# Fitting a minibinder to a strand edge of ribosomal protein uL6

An exposed β-strand poses an awkward chemical problem. Its backbone offers hydrogen bonds, but water satisfies those already, so a binder must also suit the side chains around it. On large ribosomal subunit protein uL6, the strand from I118 to Q121 lies among oily groups such as F119, L149 and F160, interspersed with the charges of E109, E125 and K156.

Target sequence: MSRIGKLPISIPAGVTVTLKDDVVTVKGPKGELSQYVNPAINVAIEDGHVTLTENEKEMIDNPKQKHAFHGLYRSLVHNMVVGVSEGYKKELELVGVGYRASNQGNIIELALGYTHNIFIQLPAEVKVETKSERNKNPLIILESCDKQLLGQVCSKIRSFRKPEPYKGKGIKFVGEVIRRKSGKSAGAK

Starting binder: HPPIHIFTRSPRPRSEEELKEFAEVFVQKFEKLLEEGNKRELRSLIRMLVFVRSRKLLKFMIEEFRKLAEKYGNPEFVIKAIEKLEKRKEKVQ

In silico complex, binder last:
Amino acid sequence: MSRIGKLPISIPAGVTVTLKDDVVTVKGPKGELSQYVNPAINVAIEDGHVTLTENEKEMIDNPKQKHAFHGLYRSLVHNMVVGVSEGYKKELELVGVGYRASNQGNIIELALGYTHNIFIQLPAEVKVETKSERNKNPLIILESCDKQLLGQVCSKIRSFRKPEPYKGKGIKFVGEVIRRKSGKSAGAK
Amino acid sequence: HPPIHIFTRSPRPRSEEELKEFAEVFVQKFEKLLEEGNKRELRSLIRMLVFVRSRKLLKFMIEEFRKLAEKYGNPEFVIKAIEKLEKRKEKVQ
Repeated sequence: MSRIGKLPISIPAGVTVTLKDDVVTVKGPKGELSQYVNPAINVAIEDGHVTLTENEKEMIDNPKQKHAFHGLYRSLVHNMVVGVSEGYKKELELVGVGYRASNQGNIIELALGYTHNIFIQLPAEVKVETKSERNKNPLIILESCDKQLLGQVCSKIRSFRKPEPYKGKGIKFVGEVIRRKSGKSAGAK
Repeated sequence: HPPIHIFTRSPRPRSEEELKEFAEVFVQKFEKLLEEGNKRELRSLIRMLVFVRSRKLLKFMIEEFRKLAEKYGNPEFVIKAIEKLEKRKEKVQ
């Protein structure tokens, strides 16, 4: 049993965690999420904590898989607790001359230097805000209680213009360092 | 890259309400450009219509564009958009 999997997950105020029919449901001020947990993993909800342990009564032919399930489900449940309480936020920056972003509700319009603009409708579980300020790169600000969905959405938007290695043009996470060629042969040895 | 993306989570399909919302937003953008006389952007939006892959979305877009046609007395750009969508609908599914 991994040491990480033994650590309890604290349930914040305003968050409810329930288990029914092998489905963990987590409710909080920012939403509600559910996750199936394989019966090889026990979920205990006690005194404001969630603990996940390997179920020794469930037979799995591959012990490494049981350890992997344990780590996976502990991470998923922890992320759900954080997501419905605090929420997750990601910010994307459009780097390039003439690049623009706008939204109306959950529908984003992007101008990325193609011959046409791109329209993207996001699932309702992801909230979006676009910012267009003078002399600043456009921003796409995304929020969700669902960490996995938020990541998938960010990955999709980013795929429309991946950062390029020379000028760093493209869609990047705010604060992301874009890999470039570095180190000229100034110190040729 | 195709110009229109309806992002769908694997566990559930998009609701009809979500698709209707997209059609309304798209056609509202088209209406604004029509009022501005922005022919370049109107042609750009019409070209995007061949990339719509949902038969339900095509239906809702045609409905919204027909309302727009009635409102403005069948403008050429709106009629072209409807024709493009009807042709696209024949190819989808």

The 93-residue binder began with its N-terminal segment paired along that strand and two helices resting nearby. Below, residues numbered 100 or higher are the target's, and lower ones are the binder's unless stated otherwise. Each step made two substitutions in the template, the best design so far. Every structure and ranking here comes from computation, with nothing measured at the bench.

## 1. P3V and R47P

P3 lay against H116 and shared a backbone hydrogen bond with F119, while R47, in the second helix, grazed T115. The variant ranked lower. Valine kept proline's contacts, but L45 and M48 both lost F119. The new proline probably disturbed its helix, since proline cannot donate a backbone hydrogen bond.

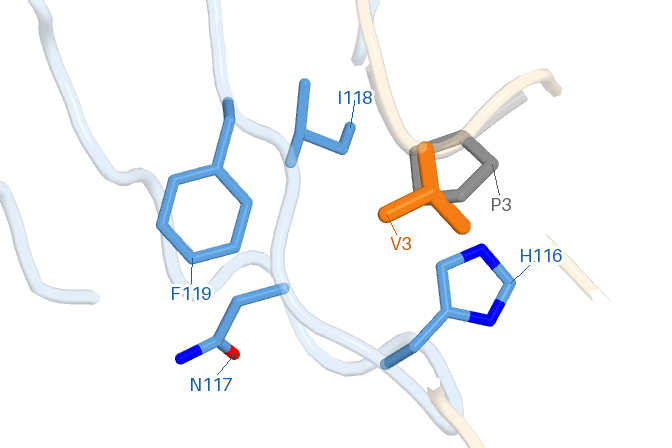
P3V beside target H116 to F119, with the old side chain gray, the new one orange and target residues blue. Only one of the repeated predictions is pictured each time, with dashes for its possible hydrogen bonds; the discussion ignores those that don't recur across predictions.

## 2. P2E and R12V

P2 brushed H116 and I118, and R12 formed a salt bridge with E125. The ranking held level, so the template stayed. Glutamate touched the target as lightly as proline had, and valine gave up the salt bridge, suggesting that this charge pair contributed little.

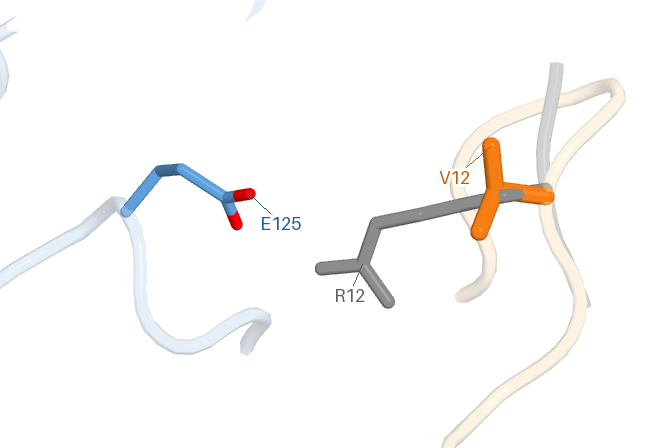
R12V near target E125.

## 3. I4N and F22Y

I4, in the binder's strand, skimmed F119. F22, in the first helix, nestled against I107, F119 and Q121. This pair ranked about even with the template and was not kept. The binder shifted, N4 made no lasting contact, and tyrosine left I107 while hydrogen-bonding to the F119 backbone. The polar gain may have offset the lost packing.

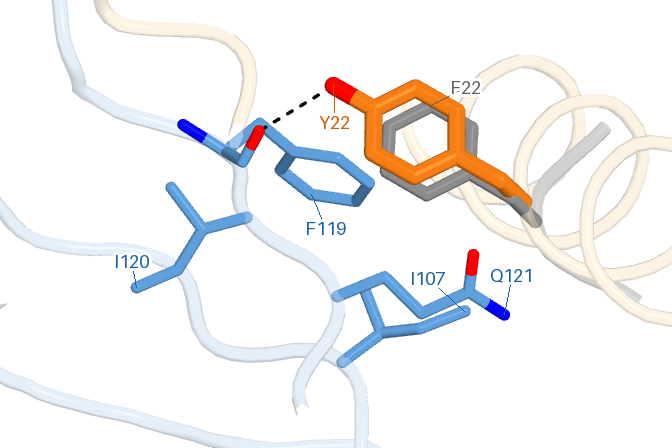
F22Y among target I107, F119, I120 and Q121.

## 4. I4P and F22K

The same two residues changed, I4 at the fringe of F119 and F22 against it. The result ranked far lower, and the binder could not be placed reliably. Proline may have disrupted the strand, or lysine may have brought a charge to a surface suited to a ring.

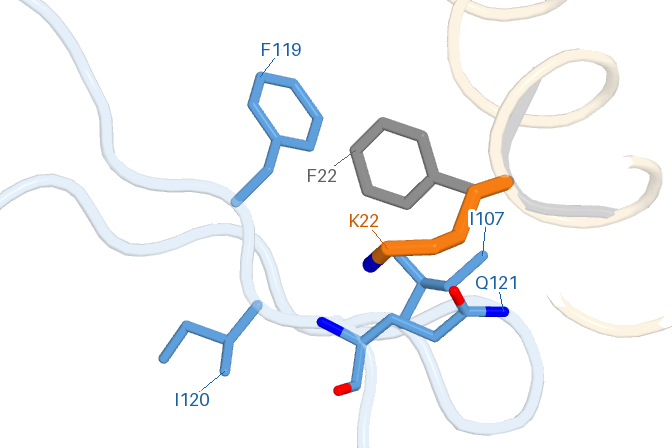
F22K, overlaid on the earlier pose, with target I107, F119, I120 and Q121.

## 5. I4V and L58A

I4 had only its light touch on F119, and L58, in the third helix, had no persistent target contact. These smaller side chains ranked higher and entered the template. Valine still only skimmed F119 and alanine stayed off the target, though K29 now leaned on E109 and F119. The substituted residues' own contacts do not explain the gain.

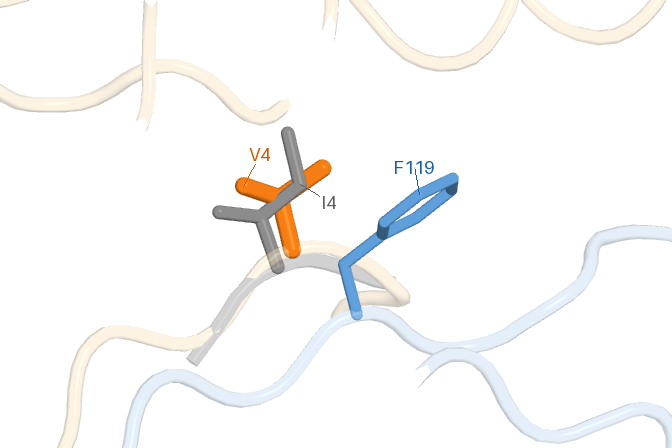
I4V next to target F119.

## 6. F7V and F26N

F7 bonded to Q121 through its backbone and set its ring among I120, P123, Q152, V153 and K156. F26 rested on F119. Replacing both ranked far lower, leaving no dependable model of the complex. Two large hydrophobic surfaces vanished together, and either loss could have been responsible.

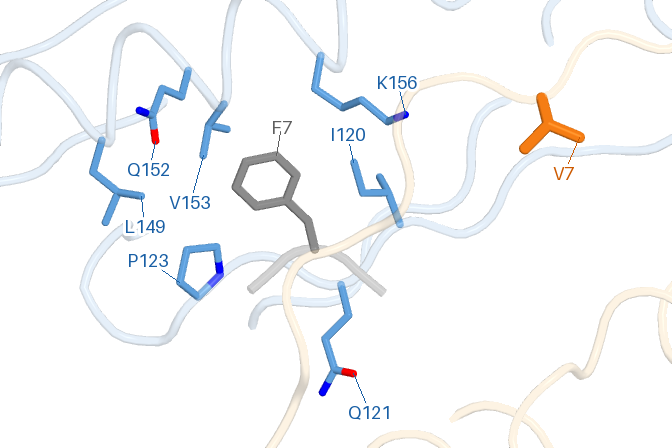
F7V, overlaid on the earlier pose, with target residues including P123, Q152, V153 and K156.

## 7. F26W and L45I

F26 and L45 both met F119, from different helices. Although the replacements were also hydrophobic, the design ranked far lower and its placement was uncertain. Shape may matter here, as tryptophan is bulkier than phenylalanine and isoleucine branches closer to the backbone than leucine.

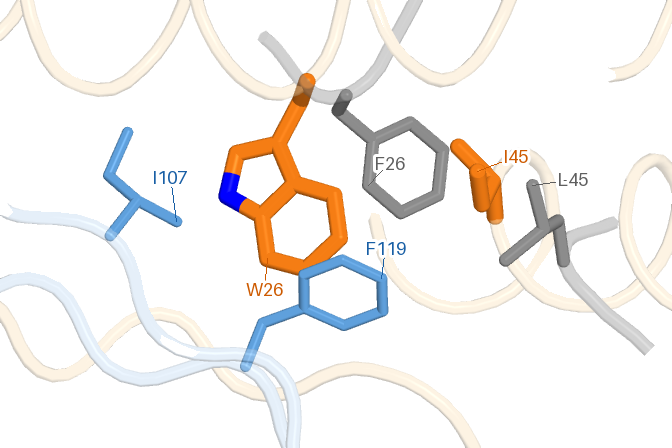
F26W and L45I, overlaid on the earlier pose, with target I107 and F119.

## 8. H5Q and R14Y

H5 made backbone hydrogen bonds with F119 and Q121, and touched I120, K156 and F160. R14 had no stable contact in this template. The variant ranked higher and was carried forward. Glutamine preserved the strand pairing and the packing against I120 and F160, and added a hydrogen bond to K156. Its amide is a plausible source of the gain, since Y14 stayed clear of the target, but neither was tested alone.

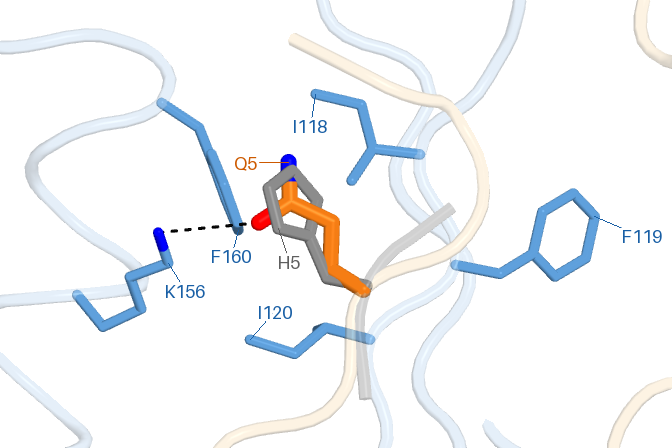
H5Q with target I118, F119, I120, K156 and F160.

## 9. V25I and E41I

V25 lightly touched Q104 and I107, and E41 just reached R100. With isoleucine at both positions, the design ranked far lower and had no trustworthy pose. Such faint contacts hardly explain so large a drop, though crowding at 25 or the lost charge at 41 might.

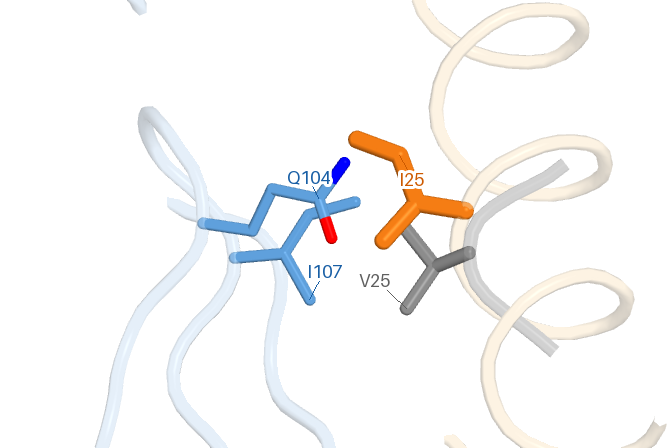
V25I near target Q104 and I107.

## 10. F7K and E41R

F7 sat in a pocket lined by P123, L149, Q152, V153 and K156, while E41 grazed R100. The pair ranked far lower. The binder shifted, and K7 held no contact, not even the backbone bond to Q121. R41 found a salt bridge with E109, but that probably could not repay an emptied, partly oily pocket, where K156 would also discourage another positive charge.

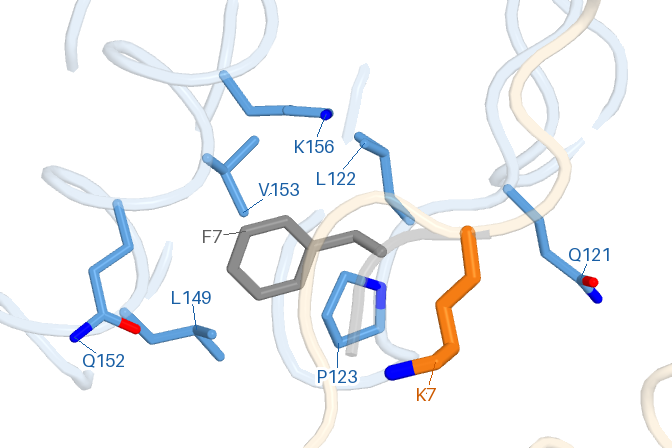
F7K with target residues including Q121, P123, L149, V153 and K156.

## 11. P3Q and I6T

P3 touched H116 and paired with F119, and I6 lay against Q121. These polar replacements ranked far lower, with no convincing placement on the target. Losing proline's rigidity or isoleucine's hydrophobic bulk may have loosened the pairing segment.

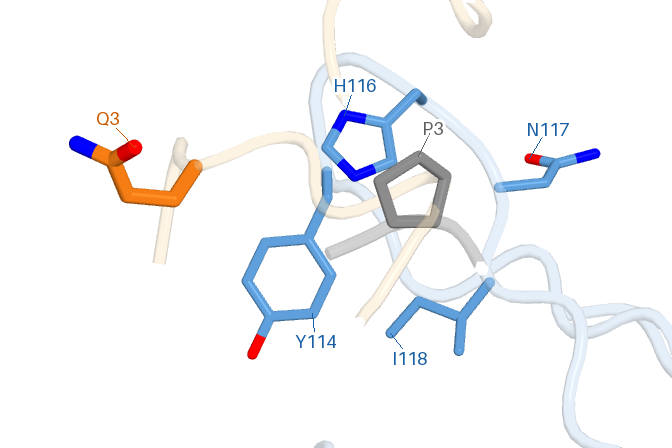
P3Q, overlaid on the earlier pose, with target Y114, H116, N117 and I118.

## 12. I6P and F22Y

I6 contacted Q121, as did F22, which also covered I107 and F119. The design ranked far lower, and its pose was unresolved. Tyrosine had been tolerated in step 3, albeit in a different background, so suspicion falls on proline distorting the strand between hydrogen-bonded residues 5 and 7.

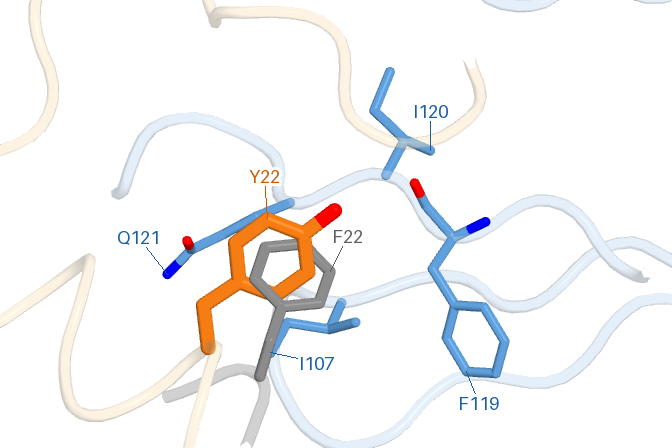
F22Y with target I107, F119, I120 and Q121.

## 13. T8A and M48H

T8 had no regular target contact, and M48 lay across H116 and F119. This variant ranked higher and became the template. Alanine stayed off the target, and histidine kept only H116. Nearby, S10 and P11 settled onto P123, while R9 lost L149 and its salt bridge with D146. A rearranged loop may account for the gain, but neither substitution can claim it alone.

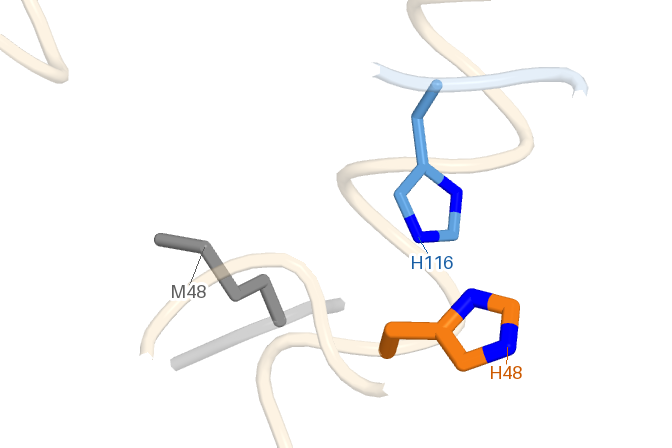
M48H beside target H116, with the old binder overlaid on the new pose.

## 14. R9G and E18D

R9 now only brushed L149 and Q152, and E18 skimmed Q121 and A124. Shortening both ranked lower. Glycine retained the faint contacts and D18 made a backbone hydrogen bond to Q121, while R40 lost T115. These changes offer no clear cause, although glycine may have made the loop too flexible.

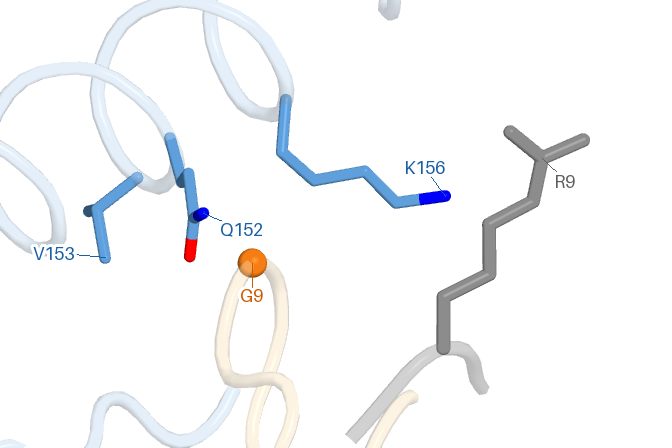
R9G near target Q152, V153 and K156, with the old binder overlaid on the new pose.

## 15. F7M and S10A

F7 filled its pocket, now touching L122 as well, and S10 rested on P123. The variant ranked far lower. Methionine kept the Q121 backbone bond and part of the pocket but missed L122 and L149, and both A10 and P11 came away from P123. A flexible chain seems a poor stand-in for the broad ring, though the serine change may share the blame.

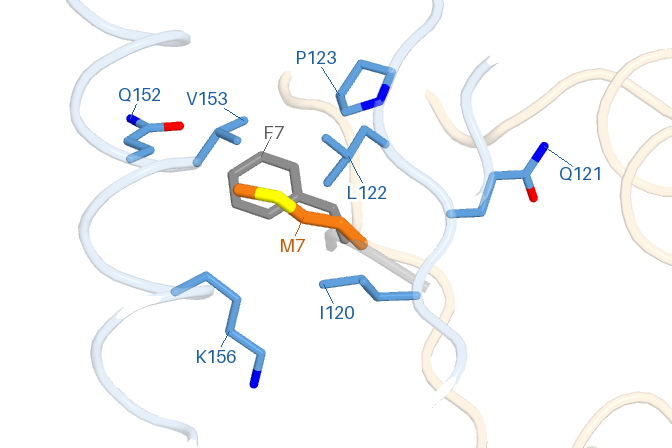
F7M with target residues including L122, P123, Q152, V153 and K156.

## 16. S10D and L45P

S10 touched P123, and L45, in the second helix, lay against H116. This design ranked far lower and could not be positioned with confidence. Aspartate would bring negative charge near E125 and D146, and proline could break the helix. Either might suffice.

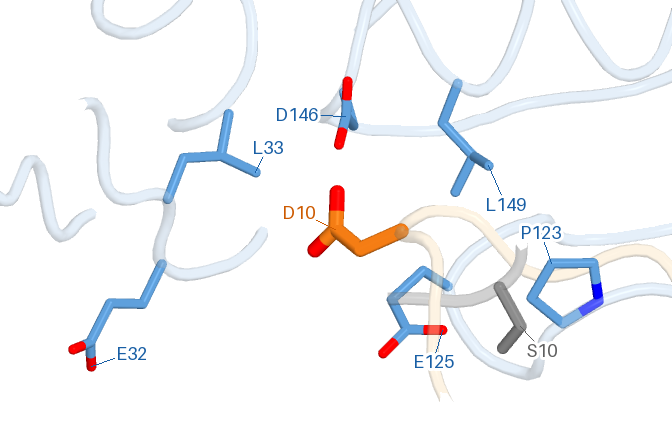
S10D, overlaid on the earlier pose, with target residues including P123, E125, D146 and L149.

## 17. R12V and K29A

R12 formed a salt bridge with E125, and K29 formed one with E109 while leaning on F119. The pair ranked lower. Both bridges disappeared and S10 and P11 left P123, although alanine still touched F119. Because R12V had seemed harmless in step 2, K29 is the likelier loss, with the caveat that the template had since changed.

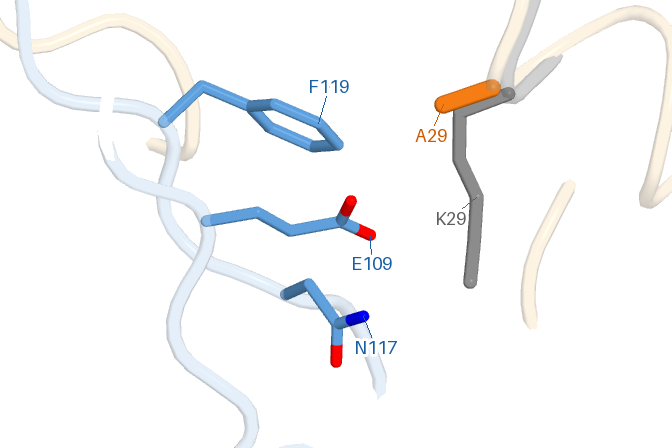
K29A with target E109, N117 and F119.

## What this target wants

The best design came from step 13 and carried I4V, H5Q, T8A, R14Y, M48H and L58A. It ranked far higher than the start, with a confidently predicted interface.

Final binder: HPPVQIFARSPRPYSEEELKEFAEVFVQKFEKLLEEGNKRELRSLIRHLVFVRSRKLAKFMIEEFRKLAEKYGNPEFVIKAIEKLEKRKEKVQ

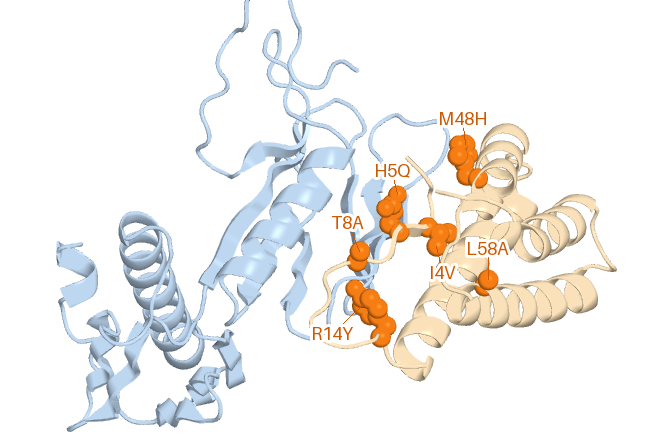
The final complex, with the target pale blue, the binder pale orange and side chains that differ from the start as orange spheres.

The predictions favor a binder that pairs its backbone with F119 and Q121 through positions 3, 5 and 7. Glutamine suits position 5, where it can reach K156. Position 7 appears to need a broad hydrophobic ring for the pocket between P123 and V153, as every variant replacing that phenylalanine ranked far lower.

Around F119, the models favor closely fitting hydrophobic groups at 22, 25 and 26, with tyrosine tolerated at 22 in one setting, and lysine at 29 facing E109. L45 and H48 sit against H116, while S10, P11 and Y14 cover P123.

The predictions argue against new prolines in the strand or second helix, positive charge at 7 or 22, and casual swaps of one hydrophobic shape for another. Since substitutions always came in pairs, each of these preferences remains an inference.